# Substitutions in an antibody Fv against a phage protein

Target, a phage protein: MIEIDIKADLERLTGLSAYPVALPSSVLEGIVYQRISDPKMITGLAKTSLVQARFQITFQIPNDYSKALKLEKTVLSAWEGITHGYIGSYPVQAVQRGNFIQYKEEQTENRVIWRVTRDFIMTYPEDAE

Starting Fv, with heavy (HC) and light (LC) chains each numbered sequentially: VH: QVQLVESGGGVVRPGRSLRLSCAASGFTISDSKMNWVRQAPGKGLEWVAYIESLVDDKYYRDSVKGRFTISRDDSKNTLYLQMNSLRTEDTAVYYCAREYTEFIEGVGYVDRIDVWGLGTTVTVSS VL: DIVMTQSPLSLSVTPGEPASISCRSSQSLVRTNGKSYLDWYLQKPGHSPQLLIYLASRLDSGVPDRFSGSGSGTEYTLKISRVEAEDVGVYYCMQDYDFPYTFGQGTKLEIK

The two are predicted to dock like this:
């Protein structure tokens, strides 16, 4: 499953732990990845199982907005523009940047949680091994 | 070469104000996290304040909250510490210091305070 | 606040002999990357502090390799394999794990 390669590549690129869907309650700093949609591509030719999936990547960083932006840029620079390449070991036909959104959560006087979110549109064969 | 030079120290009575300046050269101050650290006579180092590189988020030690304000002026490449309602306990040498961000393979982004100014002396006495 | 406790507070060392300084934190300084957010500084007489070691064990650029750092969790050690006259000053540990940043009390190193 491409999520295994997404997790591994996020961790390799950033040095942070990456988690599906949500951070564990005990974790303040990390990356969240989530598949939002994966419609099949209709190609007209047989034997392709291509999907165009939207993955949402959130960088959650306490007290350091510039770090959150640098981490997002690091992943963006590595992934956007991939054409007939790989995410980790998973073959992908294309990776394109998607939407961008940011949140600031004030928890305490000394702790602000920044969440920087970038969507990636990934085209890949869903049955690849 | 990266340099930091503080100025604005002096002798003042309790309750008065001072503004410290820290002129940066060899780098753009708005691209770095910046700190003020102080050292009372014959004592150890004590962190005072921090300002983030891209936003104006600021953090202070409890004993100076509400009295001190860290700020920067990008057009002058200068860091400031506005010190109001000064107390005798604020007597110290004040250093400005750059916090450098480095990407380290296998670790990630790491911060360290790598460059310190020469210090400026503040004396608060009656 | 994270309390940093150094020992000893003072050392007197014969030139060429080793020196060792300990630093204890009131809570773990280890983040999820497995690294400890503990730095070491030297303040030579009449000078500003200078960074020696960051992430508990990484030497800053230009620091001689006779300096080394070790430890994890709540206990850390700075070692000088052979003390030289230029090593005289006050050594501080500092945590940059969480705000407020905090320093140890300092360890004064002198030559016998």
């Amino acid at each position: 499953m491409i999520e295994i390669d997404i997790k591994a590549d996020l961790e390799r690129l950033t040095g942070l732990s990456a988690y599906p869907v949500a951070l564990p309650s005990s974790v303040l700093e990390g990356i969240v990845y989530q598949r939002i949609s994966d419609p099949k591509m209709i190609t007209g030719l047989a034997k392709t199982s291509l999907v165009q999936a939207r993955f949402q990547i959130t960088f959650q960083i306490p007290n350091d907005y510039s770090k959150a932006l640098k981490l997002e840029k690091t992943v963006l620079s590595a992934w956007e523009g991939i054409t007939h390449g790989y995410i980790g070991s998973y073959p992908v036909q294309a990776v394109q940047r998607g939407n961008f959104i940011q949140y600031k959560e004030e928890q305490t006087e000394n702790r602000v949680i920044w969440r920087v979110t970038r969507d990636f549109i990934m085209t890949y064969p869903e049955d690849a091994e | 070469q990266v340099q930091l030079v503080e100025s604005g120290g002096g002798v003042v009575r309790p309750g008065r104000s001072l503004r410290l300046s820290c002129a940066a050269s060899g780098f753009t101050i708005s691209d770095s996290k910046m700190n003020w650290v102080r050292q009372a006579p014959g004592k150890g180092l004590e962190w005072v304040a921090y300002i983030e590189s891209l936003v104006d988020d600021k953090y202070y030690r409890d004993s100076v909250k509400g009295r001190f304000t860290i700020s920067r002026d990008d057009s002058k490449n200068t860091l400031y510490l506005q010190m109001n309602s000064l107390r005798t306990e604020d007597t110290a040498v004040y250093y400005c210091a750059r916090e450098y961000t480095e990407f380290i393979e296998g670790v990630g982004y790491v911060d360290r305070i790598d460059v310190w100014g020469l210090g400026t002396t503040v004396t608060v006495s009656s | 606040d994270i309390v940093m406790t150094q020992s000893p507070l003072s050392l007197s060392v014969t030139p060429g002999e080793p020196a060792s300084i300990s630093c204890r934190s009131s809570q773990s300084l280890v983040r999820t990357n497995g690294k400890s957010y503990l730095d070491w500084y030297l303040q030579k007489p009449g000078h500003s502090p200078q960074l020696l070691i960051y992430l508990a064990s990484r030497l800053d650029s230009g620091v001689p390799d006779r300096f080394s750092g070790s430890g994890s969790g709540t206990e850390y050690t700075l070692k000088i394999s052979r003390v030289e006259a230029e090593d005289v000053g006050v050594y501080y540990c500092m945590q940059d794990y969480d705000f407020p940043y905090t320093f140890g009390q300092g360890t004064k190193l002198e030559i016998k």

Every structure and binding outcome here comes from prediction, and nothing has been measured.

## 1. HC E52Q

With the starting design as the baseline, HC E52Q lowers predicted affinity. In CDR-H2, the glutamate lies against target D64 and Y65 and hydrogen-bonds to the backbone of both, despite the nearby negative charge of D64. Glutamine removes that repulsion and still touches D64, but it loses Y65 and bonds to the backbone of target N63 instead. The original contacts seem to be worth more than the charge relief.

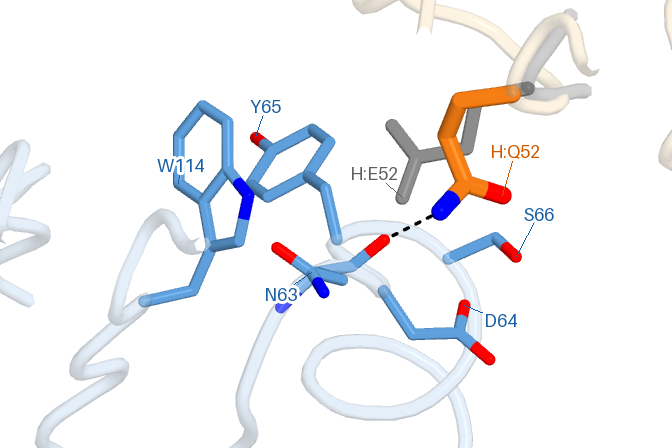
HC E52Q beside target N63, D64 and Y65, with the old side chain gray, the new one orange and the target's residues blue. Throughout, dashed lines are the polar contacts of just the one model drawn; the description keeps to bonds found in a majority of the models.

## 2. HC E52W and HC V107T

The variant with HC E52W and V107T is predicted to bind far less tightly than the baseline. It cannot be placed reliably on the target, so its contacts are unknown. Tryptophan is bulky and cannot accept hydrogen bonds as a carboxylate does, whereas HC V107, in CDR-H3, only grazes target G15. I suspect the tryptophan, though the two effects are not separated.

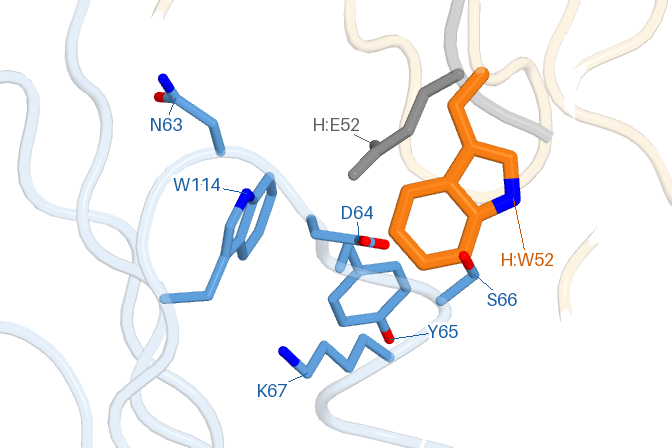
HC E52W overlaid on the baseline pose, near target D64, Y65 and W114.

## 3. HC L54H and HC G108N

For HC L54H with G108N, computed binding is much weaker, and no dependable arrangement emerges. In the baseline, the CDR-H2 leucine rests on S66 in a target helix, and the CDR-H3 glycine skims target T14 and G15. Histidine puts a polar ring in place of an aliphatic contact, while asparagine adds bulk and restricts the loop backbone. Either could be responsible.

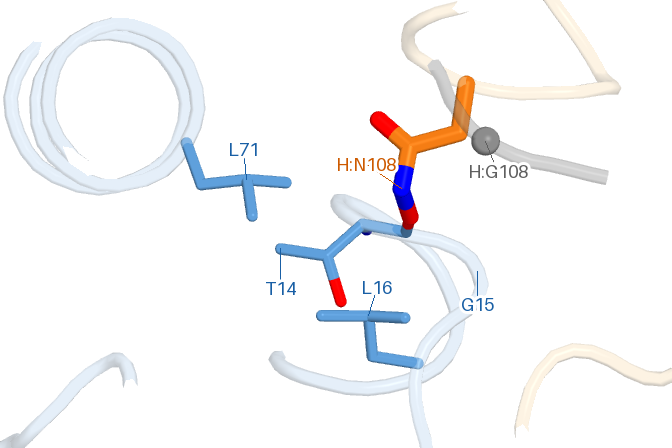
HC G108N with target T14, G15, L16 and L71.

## 4. LC D98Q

For the LC D98Q variant, the predicted strength of binding grows. The aspartate, in CDR-L3, forms a salt bridge with target R111, which the neutral glutamine only brushes. The contacts do not explain the gain, but the bridge appears dispensable, perhaps because an ion pair does not always repay the cost of shedding water. This variant becomes the baseline.

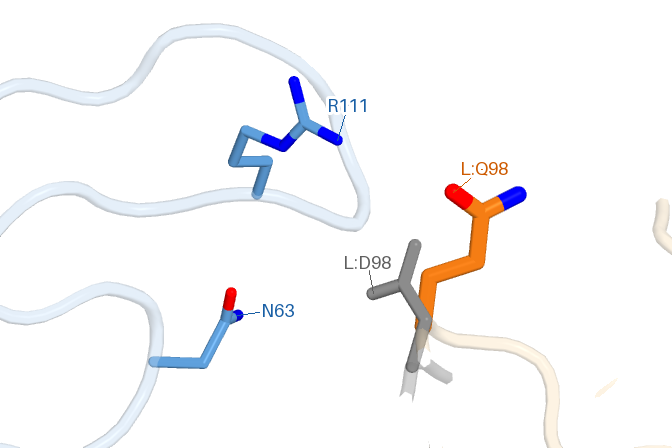
LC D98Q with target N63 and R111.

## 5. HC V55E and HC Y109Q

Carrying HC V55E and Y109Q, the Fv is expected to bind far worse than the baseline. The CDR-H2 valine ordinarily sits against target Y65, and the CDR-H3 tyrosine covers helical target residues K70 and L71. The variant's position is too uncertain to read contacts from. Both substitutions trade a packing surface for a more polar group, which plausibly weakens two patches at once.

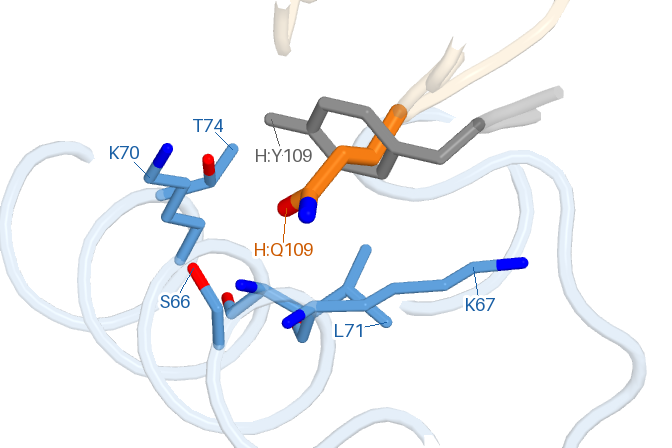
HC Y109Q with target K67, K70, L71 and T74.

## 6. HC S53Y and HC L54H

Against the baseline, the variant with HC S53Y and L54H loses heavily on predicted affinity. Both original CDR-H2 residues engage target S66, the serine through a hydrogen bond and the leucine through packing, and the variant has no clear binding mode. Two rings may be too much so close to the helix. HC L54H has again come with another substitution, so its own share is unknown.

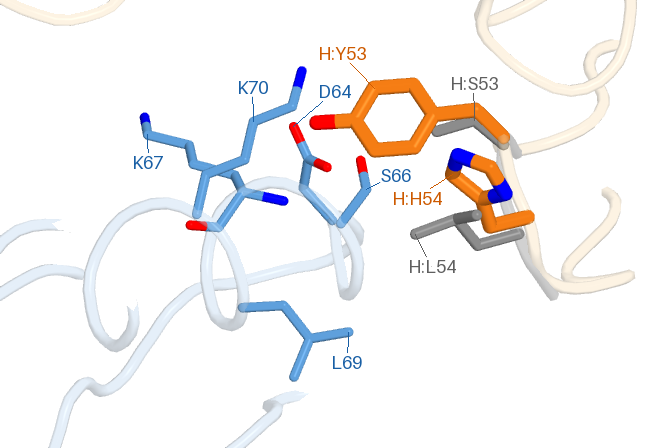
HC S53Y and L54H overlaid on the baseline pose, near target S66, K67 and L69.

## 7. HC E52H and HC V55T

Together, HC E52H and V55T sharply lower modelled affinity relative to the baseline, leaving no trustworthy structure to inspect. Histidine probably cannot reproduce the glutamate's bonds to the backbone of target D64 and Y65. Threonine keeps the valine's shape but brings a hydroxyl to its contact with Y65. Both act on the same patch, and I cannot divide the loss between them.

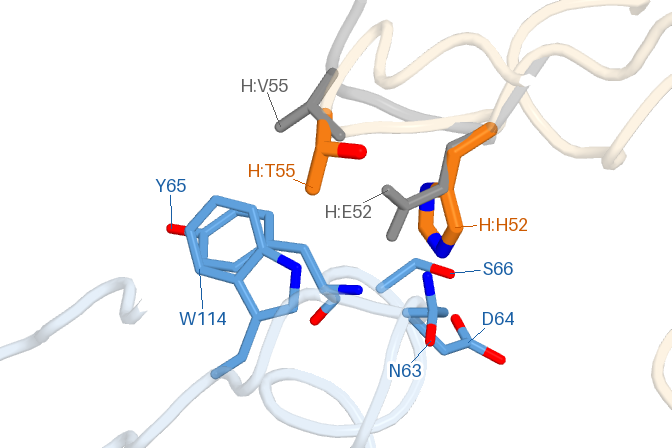
HC E52H and V55T overlaid on the baseline pose, near target D64, Y65 and W114.

## 8. HC L54N

The HC L54N variant is predicted to bind far less tightly than the baseline. Leucine leans on target S66, whereas with asparagine the Fv finds no convincing placement. The two side chains are similar in size, so this single substitution suggests that the position needs nonpolar character. That reading also fits both variants with histidine here.

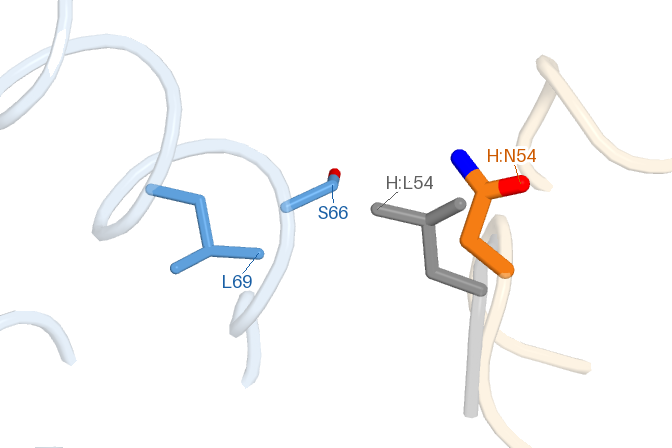
HC L54N overlaid on the baseline pose, beside target S66 and L69.

## 9. HC D57R and HC Y109R

Computed binding is much weaker with HC D57R and Y109R. In the baseline, the CDR-H2 aspartate makes a salt bridge with target K104, and the tyrosine lies across target K70 and L71. The new contacts cannot be assigned, but each arginine would bring a positive charge toward a target lysine. Repulsion at either site is a reasonable guess, as is the loss of the original contacts.

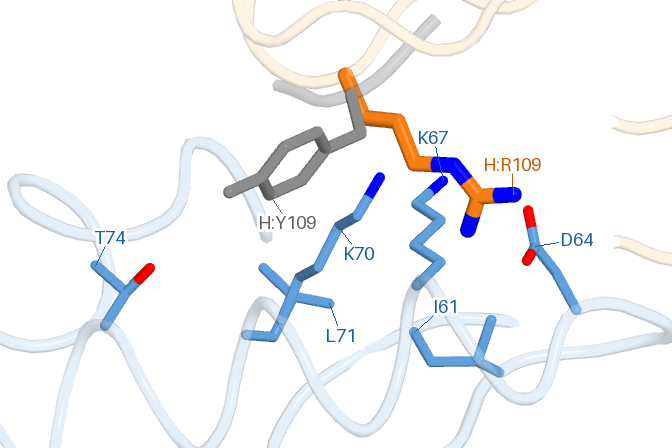
HC Y109R overlaid on the baseline pose, near target K67, K70 and L71.

## 10. HC Y59F

For the HC Y59F variant, the predicted strength of binding stays about the same. The CDR-H2 tyrosine hydrogen-bonds to target N63 and touches N110. Phenylalanine gives up the bond but packs more broadly, against target N63, E109, N110 and V112. Nearby, HC E52 gains hydrogen bonds to target S66 and stops packing against D64, while HC L54 reaches target Y65. These exchanges may simply cancel. The baseline keeps its tyrosine.

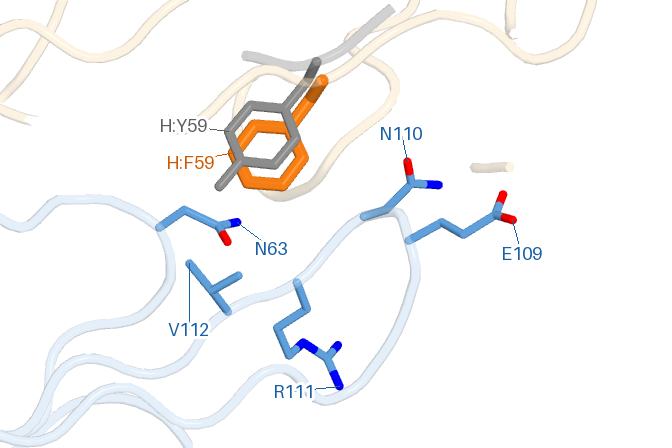
HC Y59F with target N63, E109, N110 and V112.

## 11. HC D57L

Carrying HC D57L, the Fv is expected to bind far worse than the baseline, and its orientation on the target becomes uncertain. Leucine branches as aspartate does but has no charge to pair with target K104. With nothing else changed, this points to an important salt bridge, in keeping with the arginine variant and in contrast to the dispensable bridge from LC D98.

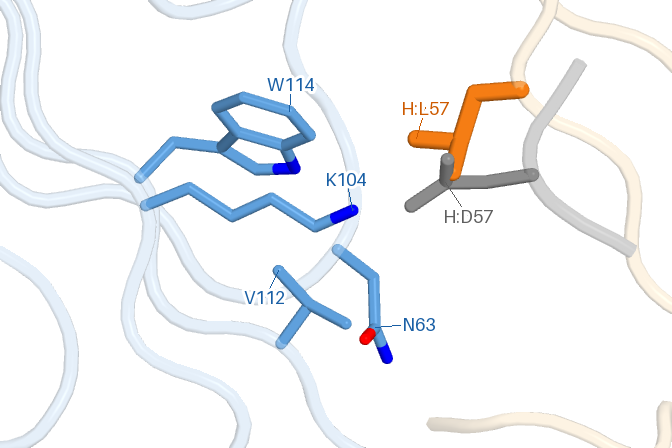
HC D57L with target K104, V112 and W114.

## 12. HC S32D and HC L54I

Against the baseline, the variant with HC S32D and L54I wins on predicted affinity. At HC position 32, in CDR-H1, neither residue makes a lasting target contact. Isoleucine stays nonpolar, keeps the contact with target S66 and adds Y65. Elsewhere, LC K35 gains a hydrogen bond to the backbone of target G15, and HC E52 no longer packs against target D64.

A better fit of the β-branched side chain is plausible, but an indirect effect of the aspartate cannot be excluded. Both substitutions enter the baseline.

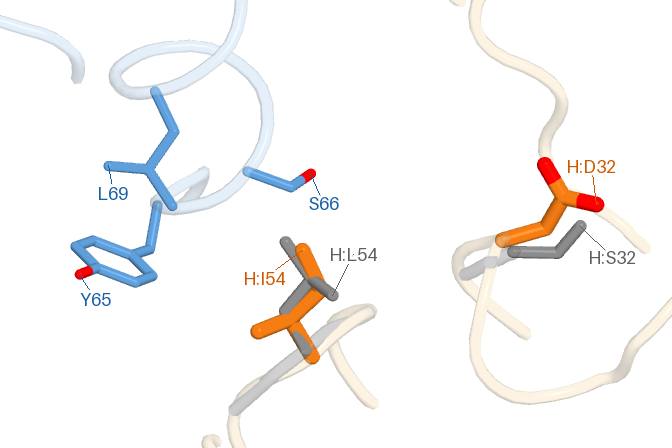
HC L54I and S32D with target Y65, S66 and L69.

## 13. HC G108Y

HC G108Y lowers modelled affinity relative to the baseline. For all its size, tyrosine only skims target T14 and G15, just as glycine does. The differences appear in CDR-L1: LC K35 loses its bond to target G15, LC R31 approaches the like-charged target K67, and LC T32 gains a bond to the backbone of target E29. The ring may shift the interface without adding useful packing of its own. Glycine stays.

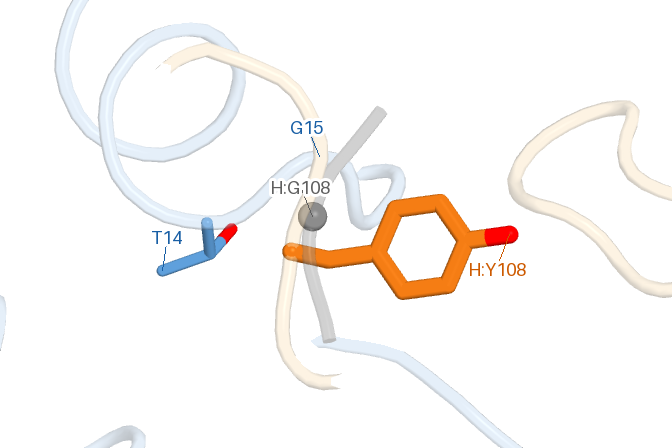
HC G108Y with target T14 and G15.

## 14. LC N33E and LC R58N

For LC N33E with R58N, computed binding is tighter. The CDR-L1 asparagine makes only glancing contact with target G15, L16, S17 and E29. The glutamate hydrogen-bonds to S17 through its own backbone, so its charge is not obviously the cause. LC position 58, in CDR-L2, has no consistent target contact before or after.

Further away, HC K33 gains packing against target D64, HC Y50 bonds to the backbone of target N63, and HC E52 settles against that same residue. Packing is lost between HC Y109 and target K70, and between LC T32 and target V27. This looks like a reseating of the Fv that cannot be credited to either substitution alone. Both are kept.

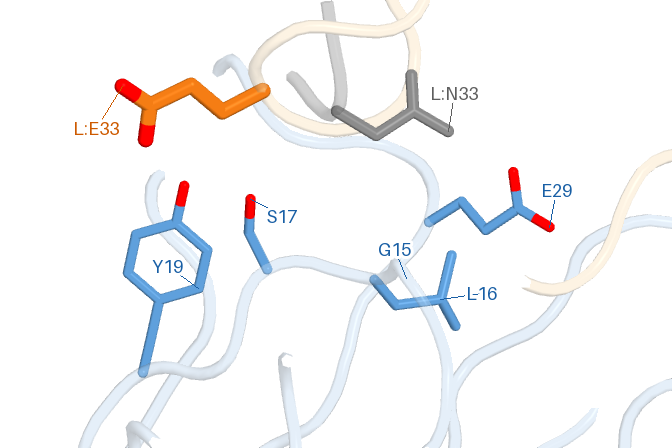
LC N33E with target G15, L16, S17 and E29.

## The resulting design and what the target favors

The best design overall: VH: QVQLVESGGGVVRPGRSLRLSCAASGFTISDDKMNWVRQAPGKGLEWVAYIESIVDDKYYRDSVKGRFTISRDDSKNTLYLQMNSLRTEDTAVYYCAREYTEFIEGVGYVDRIDVWGLGTTVTVSS VL: DIVMTQSPLSLSVTPGEPASISCRSSQSLVRTEGKSYLDWYLQKPGHSPQLLIYLASNLDSGVPDRFSGSGSGTEYTLKISRVEAEDVGVYYCMQDYQFPYTFGQGTKLEIK

It carries HC S32D and L54I with LC N33E, R58N and D98Q. Its interface is confidently modelled, and it is predicted to bind far better than the starting Fv.

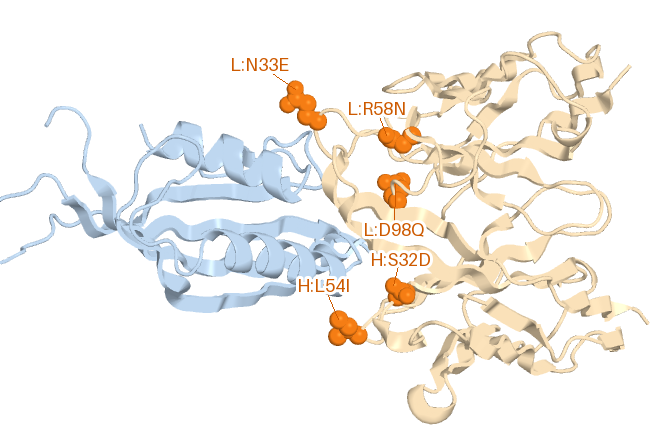
The whole final complex, with the target pale blue, the Fv pale orange and side chains that differ from the start as orange spheres.

The predictions favor a CDR-H2 closely fitted to target N63 through S66. That means glutamate at HC 52 for hydrogen bonding to the target backbone, an aliphatic side chain at HC 54, and aspartate at HC 57 opposite target K104. Either tyrosine or phenylalanine serves at HC 59. A small hydrogen-bonding residue at HC 53, a nonpolar one at HC 55 and an aromatic at HC 109 also seem preferred, though that evidence comes only from paired substitutions.

On the light chain, glutamine is favored over aspartate at LC 98, and in the final model it hydrogen-bonds to target R111. CDR-L1 adds a network of polar contacts around target G15 to S17, L28 and E29, many involving backbone atoms.

The predictions argue against replacing the acids at HC 52 and 57, putting a polar residue at HC 54, or adding bulk at HC 108. They also favor judging charges site by site, since here one salt bridge appears important, another is expendable, and an acid beside a like charge is worth keeping.